Researcher: The target is a DUF4313 domain-containing protein from Agathobacter rectalis, possibly just one domain of it.

Target sequence: MERKEEVLEYDSSIEGKMEVVIDVSFYRQTKNLRLIMNKKDGEIIWGYGDMTAELGYVLPKYCAYLDVERFPDIEKFVVENGIGVFTGLQKTIGNVIYPMYLFNEMILAKISEDGLAEYENKGCDHFGK

Starting minibinder: MSPEEYRRRSRFLTDDQIEAVTEAARKYMTDEEIEEVIAEYDDADFAYIDLLRVYAKKAYEAGNLVEDFIEMSAINRRLFNKYFN

This is the structural model for those sequences.
């Protein structure tokens, strides 16, 4: 049975509205959650960029910093689509304040079931127990 | 964030922030269920993050996820601004 692709609308203040598909992965060194946004133009899909920011610090499972510098509209997109929630924690690197979000595993499974499974098997499992 | 750095930063989570998540969780969870999540952790900030995760899962199952995430994110932004001003 072929898995149905979850297509979302990203409303960029810079480029306007576009259709996107999100891949779920993880970063090799920290194993933190990695969300990759791909632009969909009809049948053509090409890389747009990481929604998440890899800052080199190991985070709790299902948490990630959002790359608000590259994608100024990303917090609105994430919250309004139920993908994640702002934790209230942030990290400042230079002049950029990166917000930490907790992502909903049920939504991540809908977006990228195989990617989430790989993350859960090989990715970060830090909850400080 | 390293586990050690995460712990150092957890000093910025206040009783208000923890209470906000606990109150939201009561929408879907009994006090006993909340205590079961919290009791697995020595560190209140890890308990907070995991409680937020369980809350999010229940909000999804109840069909309220987007509305709850908008509200919780706004609350967390307001509480963050209170302590970083």
């Amino acid at each position: 049975m072929e898995r149905k692709e979850e297509v979302l609308e990203y409303d960029s203040s810079i480029e306007g509205k576009m259709e996107v598909v999100i891949d779920v992965s993880f970063y090799r060194q920290t194993k933190n959650l990695r969300l990759i946004m791909n632009k969909k133009d009809g049948e053509i899909i090409w890389g747009y960029g990481d929604m998440t920011a890899e800052l080199g610090y190991v985070l709790p499972k299902y948490c990630a910093y959002l790359d608000v510098e590259r994608f100024p509209d990303i917090e609105k997109f994430v919250v309004e689509n139920g993908i994640g929630v702002f934790t209230g924690l942030q990290k400042t690197i230079g002049n950029v304040i990166y917000p930490m979000y907790l992502f909903n595993e049920m939504i991540l499974a809908k977006i990228s079931e195989d990617g989430l499974a790989e993350y859960e098997n090989k990715g970060c499992d830090h909850f400080g127990k | 964030m390293s586990p050690e750095e995460y712990r150092r930063r957890s000093r910025f989570l206040t009783d208000d922030q923890i209470e906000a998540v606990t109150e939201a969780a009561r929408k879907y969870m009994t006090d006993e269920e909340i205590e079961e999540v919290i009791a697995e952790y020595d560190d209140a900030d890890f308990a907070y993050i995991d409680l937020l995760r369980v809350y999010a899962k229940k909000a999804y199952e109840a069909g309220n996820l987007v509305e709850d995430f908008i509200e919780m994110s706004a609350i967390n932004r307001r509480l963050f601004n209170k302590y970083f001003n």

What is the site like?

Modeller: It centres on the target's strand through Val85 and Phe86 and the loop from Thr87 to Leu89, flanked by helices bearing Val79 and Met106. The binder covers it mainly with its third and fourth helices. All structures and effects here are computed predictions, and real binding may differ.

Researcher: In the opening round, are the binder substitutions Tyr6His and Arg53Leu tolerated without loss of affinity?

Modeller: No, predicted affinity falls sharply, so the starting design remains the parent. Tyr6 lay against target Pro60 and Leu89, while Arg53 met target Tyr62 and Leu102 and formed a salt bridge with Glu105. Leucine cannot pair with that charge, but the variant has no reliable placement, leaving the cause open.

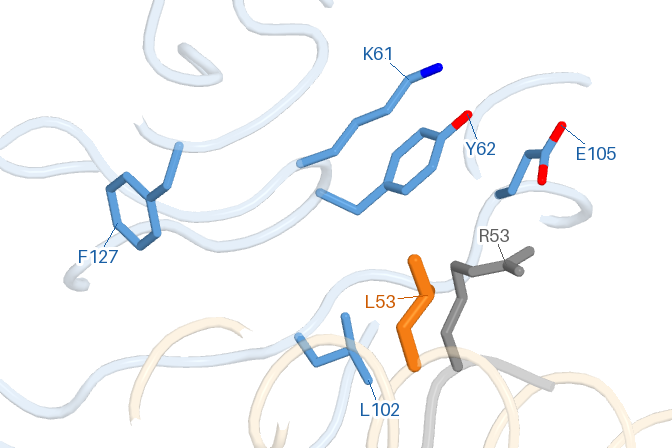
Arg53Leu near target Tyr62, Leu102 and Glu105, with the old side chain gray, the new one orange and target residues blue. Throughout, dashed lines are the polar contacts of just the one model drawn; the text goes by what most predictions agree on, which may be fewer bonds.

Researcher: For Phe80Leu, in the fourth helix, which way does binding move?

Modeller: Upward in the prediction, and this becomes the parent. Phenylalanine reached only target Gln90, whereas leucine also meets Phe86. The smaller, branched side chain probably settles more easily against that ring.

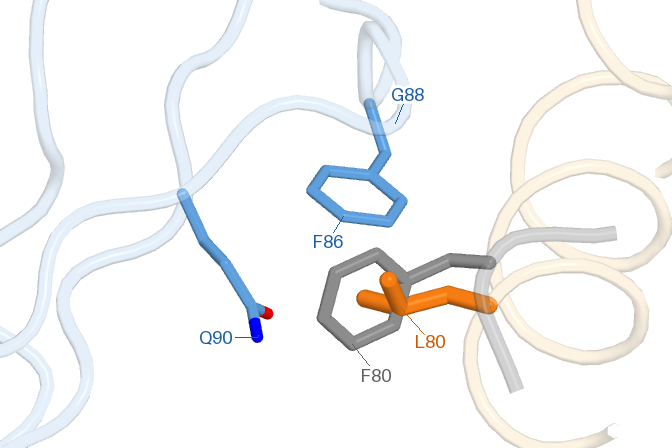
Phe80Leu beside target Phe86 and Gln90.

Researcher: What do Tyr60Trp and Leu80Asp do to complex formation?

Modeller: They are predicted to leave it about the same, and neither is kept. Tryptophan, in the third helix, preserves tyrosine's contacts with target Met106 and Ile107. Aspartate gives up target Phe86 but hydrogen bonds to Gln90, as binder Arg77 now does too, so polar contacts may offset the lost packing.

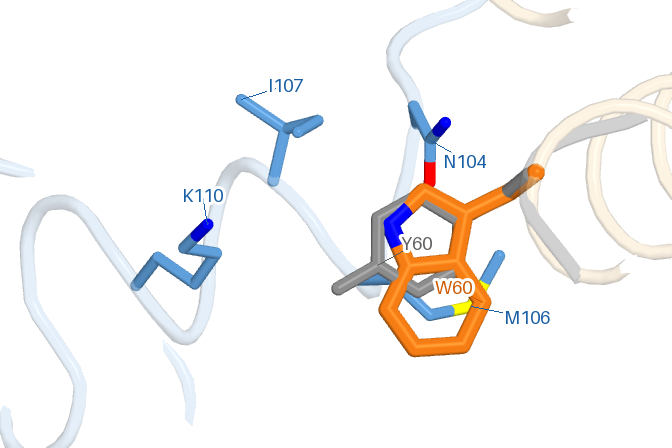
Tyr60Trp beside target Met106, Ile107 and Lys110.

Researcher: How would you characterise the impact of Val66Lys and Phe69Ala on the bound state?

Modeller: The modelled bound state is stabilised, and both enter the parent. Along the fourth helix, position 66 shifts from target Glu80 to Asn81. Phe69 covered target Gly82, Gly84, Val85 and Asn104, while alanine only grazes the surface. Removing the ring may let the helix sit more comfortably, though this round cannot separate the substitutions.

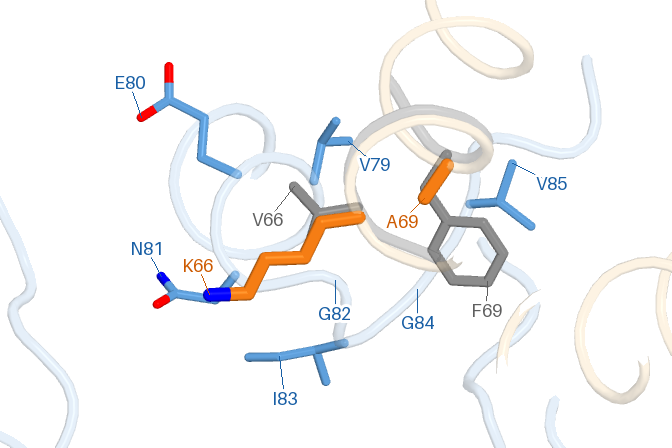
Phe69Ala and Val66Lys along the target stretch from Val79 to Val85.

Researcher: Do Lys57Arg and Tyr60Lys reduce the binder's affinity?

Modeller: Yes, predicted affinity drops, and the parent stands. Lys57 rested against target Met106, which arginine merely brushes. Lys60 still reaches target Met106 and Ile107, but replaces a ring with a positive charge close to target Lys110. Repulsion is a plausible contributor.

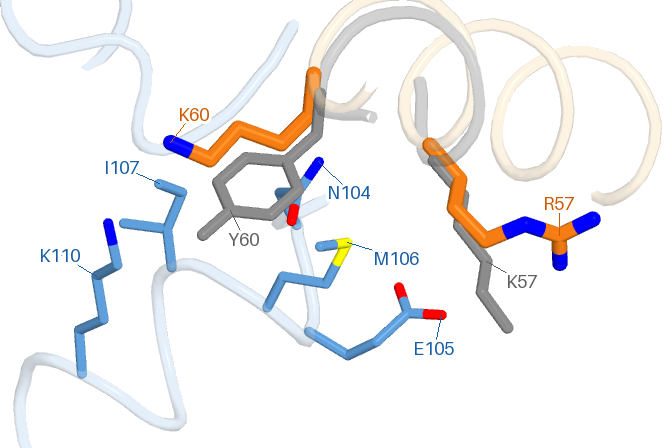
Tyr60Lys and Lys57Arg near target Met106, Ile107 and Lys110.

Researcher: Are Tyr48His and Leu52Phe, both in the third helix, tolerated?

Modeller: No, the predicted loss of affinity is large, and both are dropped. Tyr48 lay against target Thr87 and hydrogen bonded to its backbone, while histidine makes no lasting contact. Phe52 meets the same target residues as leucine, Val85, Thr87 and Leu102, but binder Ile49 and Met72 each lose a contact. The bulkier ring may prop the surfaces apart.

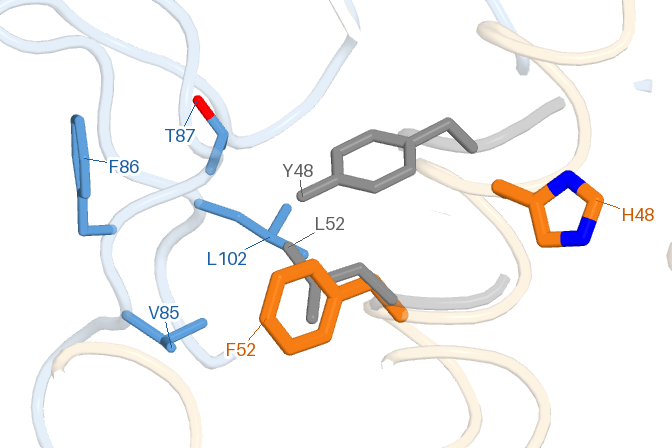
Leu52Phe and Tyr48His by target Val85, Thr87 and Leu102.

Researcher: In which direction does binding go with the reversions Lys66Val and Leu80Phe?

Modeller: Neither way appreciably, by prediction, so the parent keeps Lys66 and Leu80. Valine loses the firm contact with target Asn81, and position 80 moves from target Phe86 to Gln90. Leucine's earlier advantage may therefore depend on context. Since Ala69 stays, this also suggests that it mattered more than Lys66.

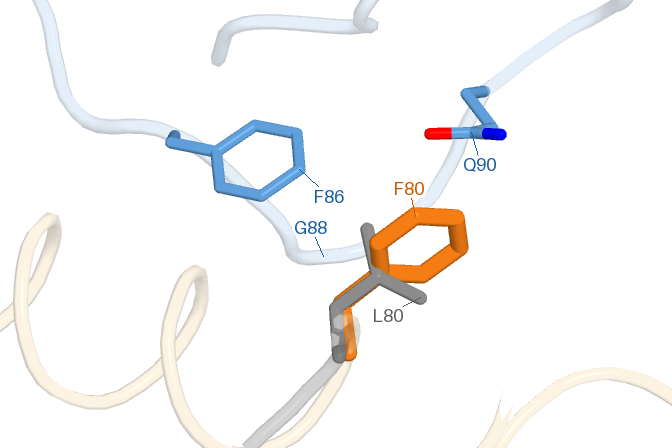
Leu80Phe near target Phe86, Gly88 and Gln90.

Researcher: What is the outlook for complex formation with Leu52Tyr and Tyr60Met?

Modeller: It is predicted to be strongly disfavoured, and the parent is retained. Leu52 sat among target Val85, Thr87 and Leu102, and Tyr60 against target Met106 and Ile107. No dependable arrangement emerges for the variant. Both aromatics at 52 have accompanied large setbacks, hinting at limited room, though each had a partner substitution.

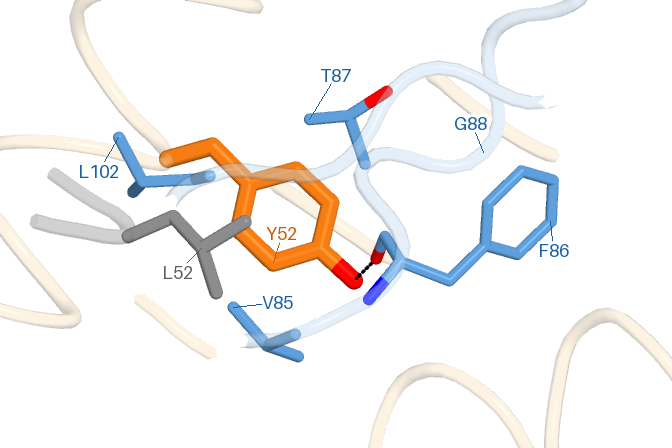
Leu52Tyr with target Val85, Thr87 and Leu102.

Researcher: How do Tyr48His and Leu80Asn affect the bound state?

Modeller: It is destabilised in the model, so neither is adopted. Histidine keeps the backbone hydrogen bond to target Thr87 this time, but lacks tyrosine's packing. Asparagine retains target Phe86 and adds hydrogen bonds to Gln90 and the Gly88 backbone, while binder Gln17 loses its own bond to that glycine. New hydrogen bonds need not pay off, since polar groups must shed water to form them.

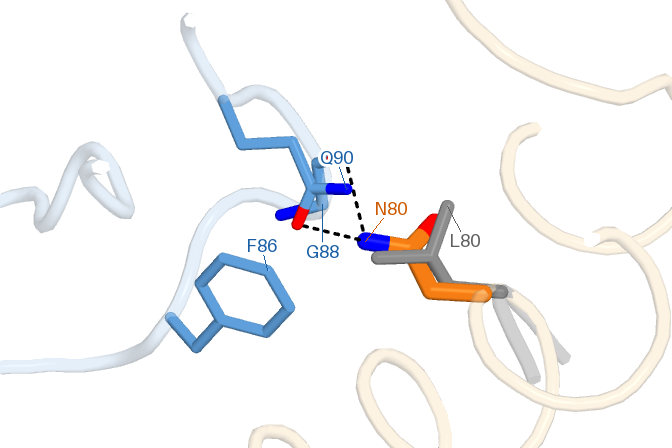
Leu80Asn beside target Phe86, Gly88 and Gln90.

Researcher: Does pairing Ala56Thr with Ala69Tyr lower affinity?

Modeller: Yes, computed affinity is lower, and both alanines stay. The backbone of Ala56, in the third helix, hydrogen bonded to target Asn104, which threonine scarcely reaches. Tyr69 spreads over target Gly82 through Val85 and bonds to the Asn104 backbone, yet binder Phe46 and Tyr48 lose contacts. A ring at 69 may displace the rest of the interface.

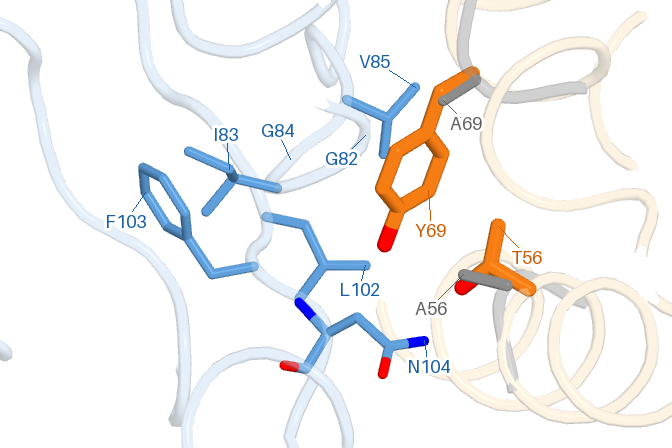
Ala69Tyr and Ala56Thr near target Gly84, Val85 and Asn104.

Researcher: Can the binder take Gln17Tyr and Met72Trp without losing affinity?

Modeller: No, predicted affinity falls a long way, and the parent holds. In the first helix, position 17 switches its hydrogen bond from the backbone of target Gly88 to that of Thr87, and binder Tyr48 loses its hold on Thr87. In the fourth, tryptophan trades methionine's packing against target Val85 for a bond to the Phe86 backbone. These large rings may crowd the centre of the site.

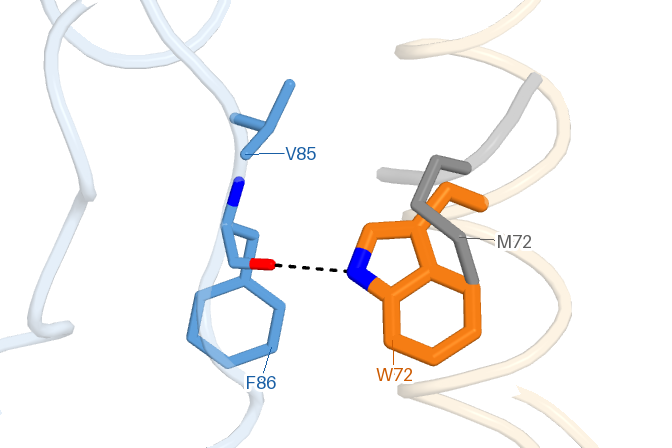
Met72Trp beside target Val85 and Phe86.

Researcher: Which way does binding shift with Ser73Asp and Leu80Ala?

Modeller: Steeply downward in the prediction, so neither carries forward. Ser73, in the fourth helix, hydrogen bonded to the backbone of target Phe86. Aspartate stays against target Val79 but bonds to Tyr101 instead. Alanine still touches target Phe86 and adds Gly88. Losing the backbone bond while introducing a charge beside nonpolar residues is a plausible cost.

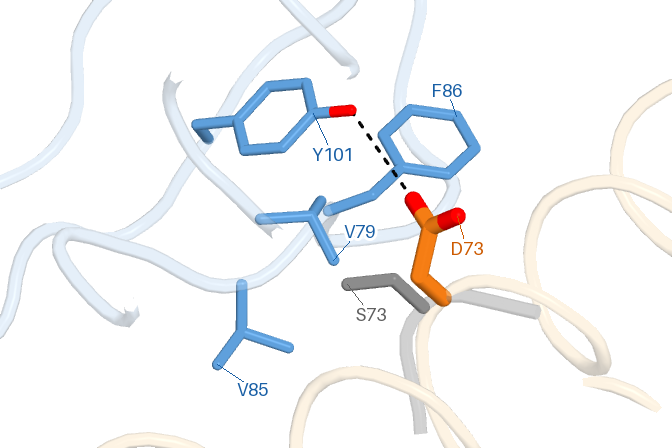
Ser73Asp among target Val79, Phe86 and Tyr101.

Researcher: What do you predict for complex formation with Phe46Glu and Ala56Met?

Modeller: It is predicted to be favoured, and this is the new parent. Phe46, in the third helix, lay against target Pro60, His126 and Phe127, whereas glutamate hydrogen bonds to His126. Position 56 exchanges its backbone bond to target Asn104 for contact with Val85. Flexible methionine may fill nonpolar space there, but either substitution could be responsible.

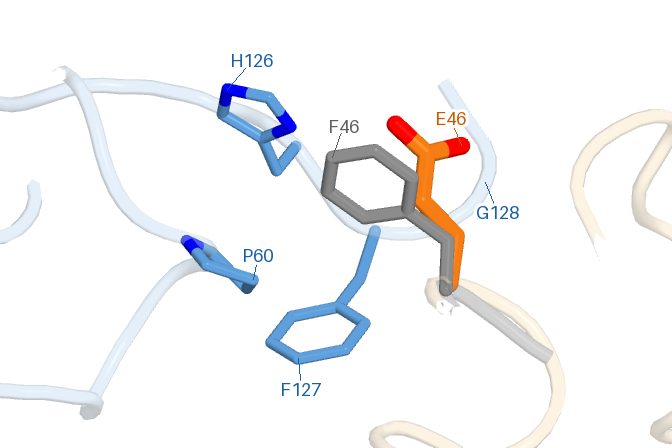
Phe46Glu near target Pro60, His126 and Phe127.

Researcher: What impact does Lys82Arg have on the bound state?

Modeller: The modelled bound state is essentially unaltered, and the parent keeps lysine. Neither side chain at this fourth-helix position engages the target steadily, and the charge is conserved. Binder Tyr41 picks up target Phe127 to no evident benefit.

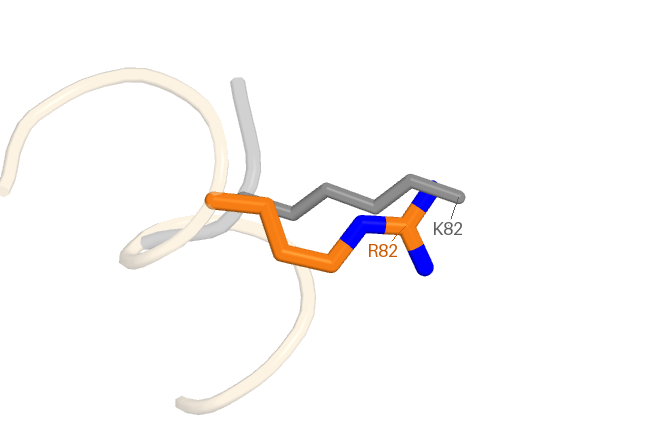
Lys82Arg, with no target residue close enough to be drawn.

Researcher: Do Ile49Lys and Ser73Met reduce affinity?

Modeller: Yes, the predicted reduction is large, and both are discarded. Ile49, in the third helix, nestled among target Pro60, Cys63, Thr87, Met100 and Phe127. Lysine retains only Pro60, and its charge probably suits this largely nonpolar pocket poorly. Met73 keeps target Val79 but, like aspartate, loses the bond to the Phe86 backbone.

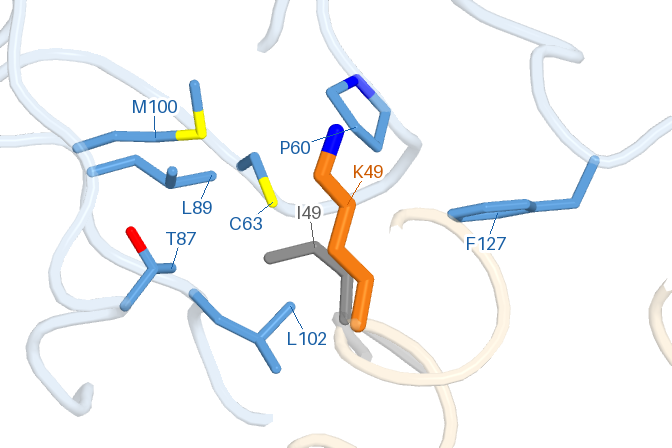
Ile49Lys by target Pro60, Cys63, Thr87 and Met100.

Researcher: Is Gln17Leu together with Lys82Arg tolerated?

Modeller: Yes, and predicted affinity even improves, so both join the parent. Leucine replaces glutamine's hydrogen bond to the target Gly88 backbone with packing against Gly88 and Leu89. Arg82 still has no lasting contact and changed little alone, so leucine is the likely source, perhaps by covering the loop's nonpolar surface.

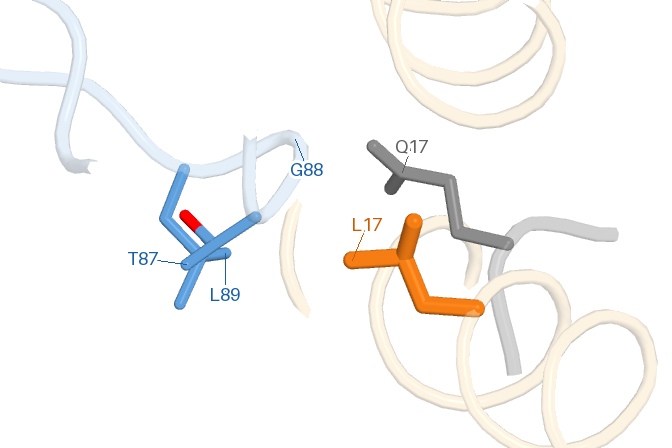
Gln17Leu beside target Thr87, Gly88 and Leu89.

Researcher: Is there any directional change in binding with Glu46Asp and Lys57Asp?

Modeller: Little is predicted, and the parent stays. Position 46 moves from target Phe127 to Gly128. Lys57 only skimmed target Asn104, while aspartate hydrogen bonds to it and meets Met106, but sits near negatively charged Glu105. Binder Tyr60 also loses a bond to target Lys110, so gains and costs may cancel.

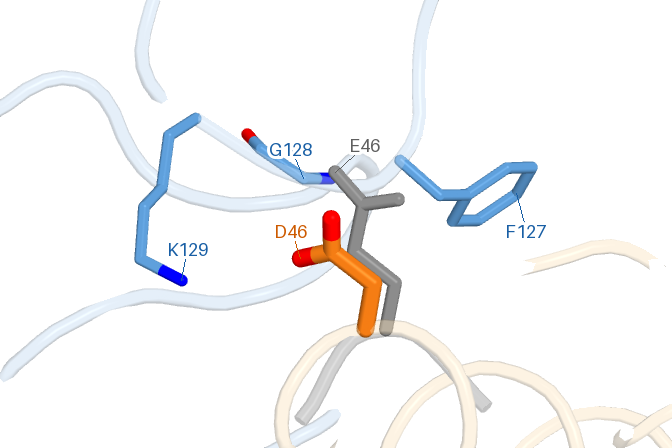
Glu46Asp near target Phe127, Gly128 and Lys129.

Researcher: How should Leu65Ala affect complex formation?

Modeller: It is predicted to leave it much as it was, so leucine remains. Leu65, in the fourth helix, rested against target Asn104 and Ile107, which alanine hardly touches. Binder Met56 and Lys66 gain contacts nearby, which may compensate.

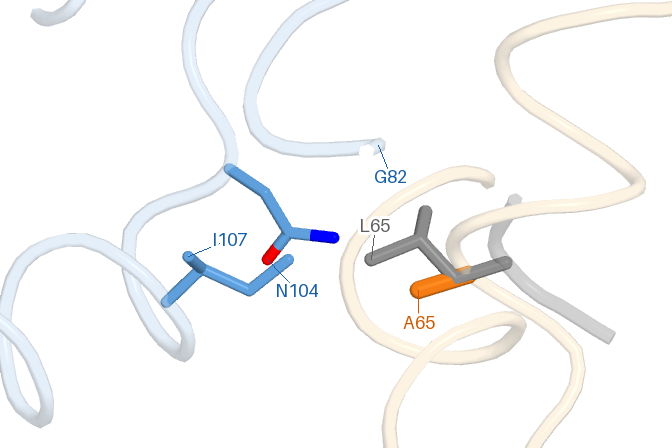
Leu65Ala near target Gly82, Asn104 and Ile107.

Researcher: How would you describe the bound state with Tyr48Gln and Lys57Ser?

Modeller: Roughly unaltered in the model, and neither is kept. Glutamine preserves the hydrogen bond to the target Thr87 backbone without tyrosine's packing, so the ring seems dispensable here. Serine, like lysine, only brushes target Asn104. Binder Arg53 loses its salt bridge to target Glu105 with no clear penalty.

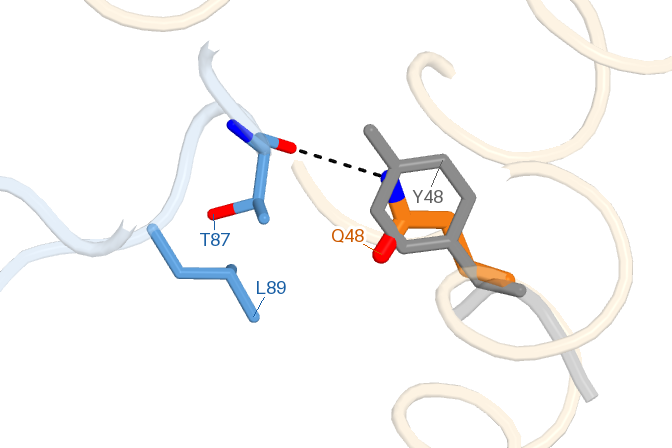
Tyr48Gln beside target Thr87 and Leu89.

Researcher: Which design comes out best overall?

Modeller: The parent carrying Gln17Leu, Phe46Glu, Ala56Met, Val66Lys, Phe69Ala, Phe80Leu and Lys82Arg. It is predicted to bind far better than the starting design, with a confidently modelled interface.

Its sequence: MSPEEYRRRSRFLTDDLIEAVTEAARKYMTDEEIEEVIAEYDDADEAYIDLLRVYMKKAYEAGNLKEDAIEMSAINRRLLNRYFN

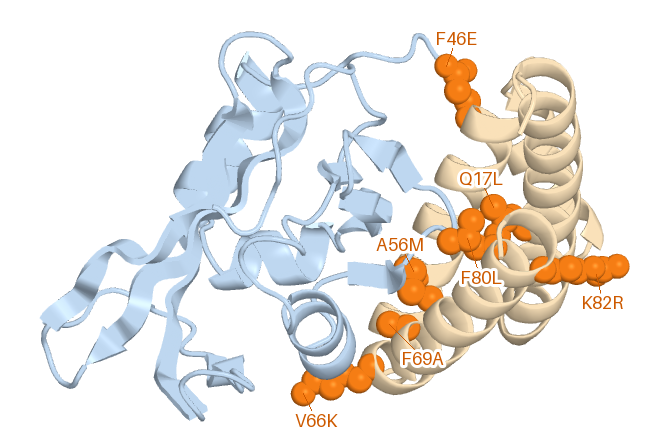
The whole final complex, with the target pale blue, the binder pale orange and side chains that differ from the start as orange spheres.

Researcher: So what does this target want from a binder?

Modeller: The predictions favour aliphatic side chains around the target's central strand and loop: binder Ile49 in the pocket by target Pro60 and Met100, and binder Leu52, Met56 and Met72 around target Val85. The best-supported single choices are binder Leu17 against target Leu89 and, depending on context, binder Leu80 against target Phe86.

They also favour hydrogen bonds to the target's backbone, from binder Ser73 and Asn76 to Phe86, and from tyrosine or glutamine at binder position 48 to Thr87. An aromatic at binder position 60 suits target Met106 and Ile107, a small residue suits binder position 69, and binder Arg77 pairs with target Glu75. Binder positions 46, 57, 65, 66 and 82 look more forgiving.

The predictions argue against rings at binder positions 17, 52, 69 and 72, histidine at 48, lysine at 49 or 60, and aspartate or methionine in place of Ser73. Each of those warnings rests on paired substitutions, so they are provisional.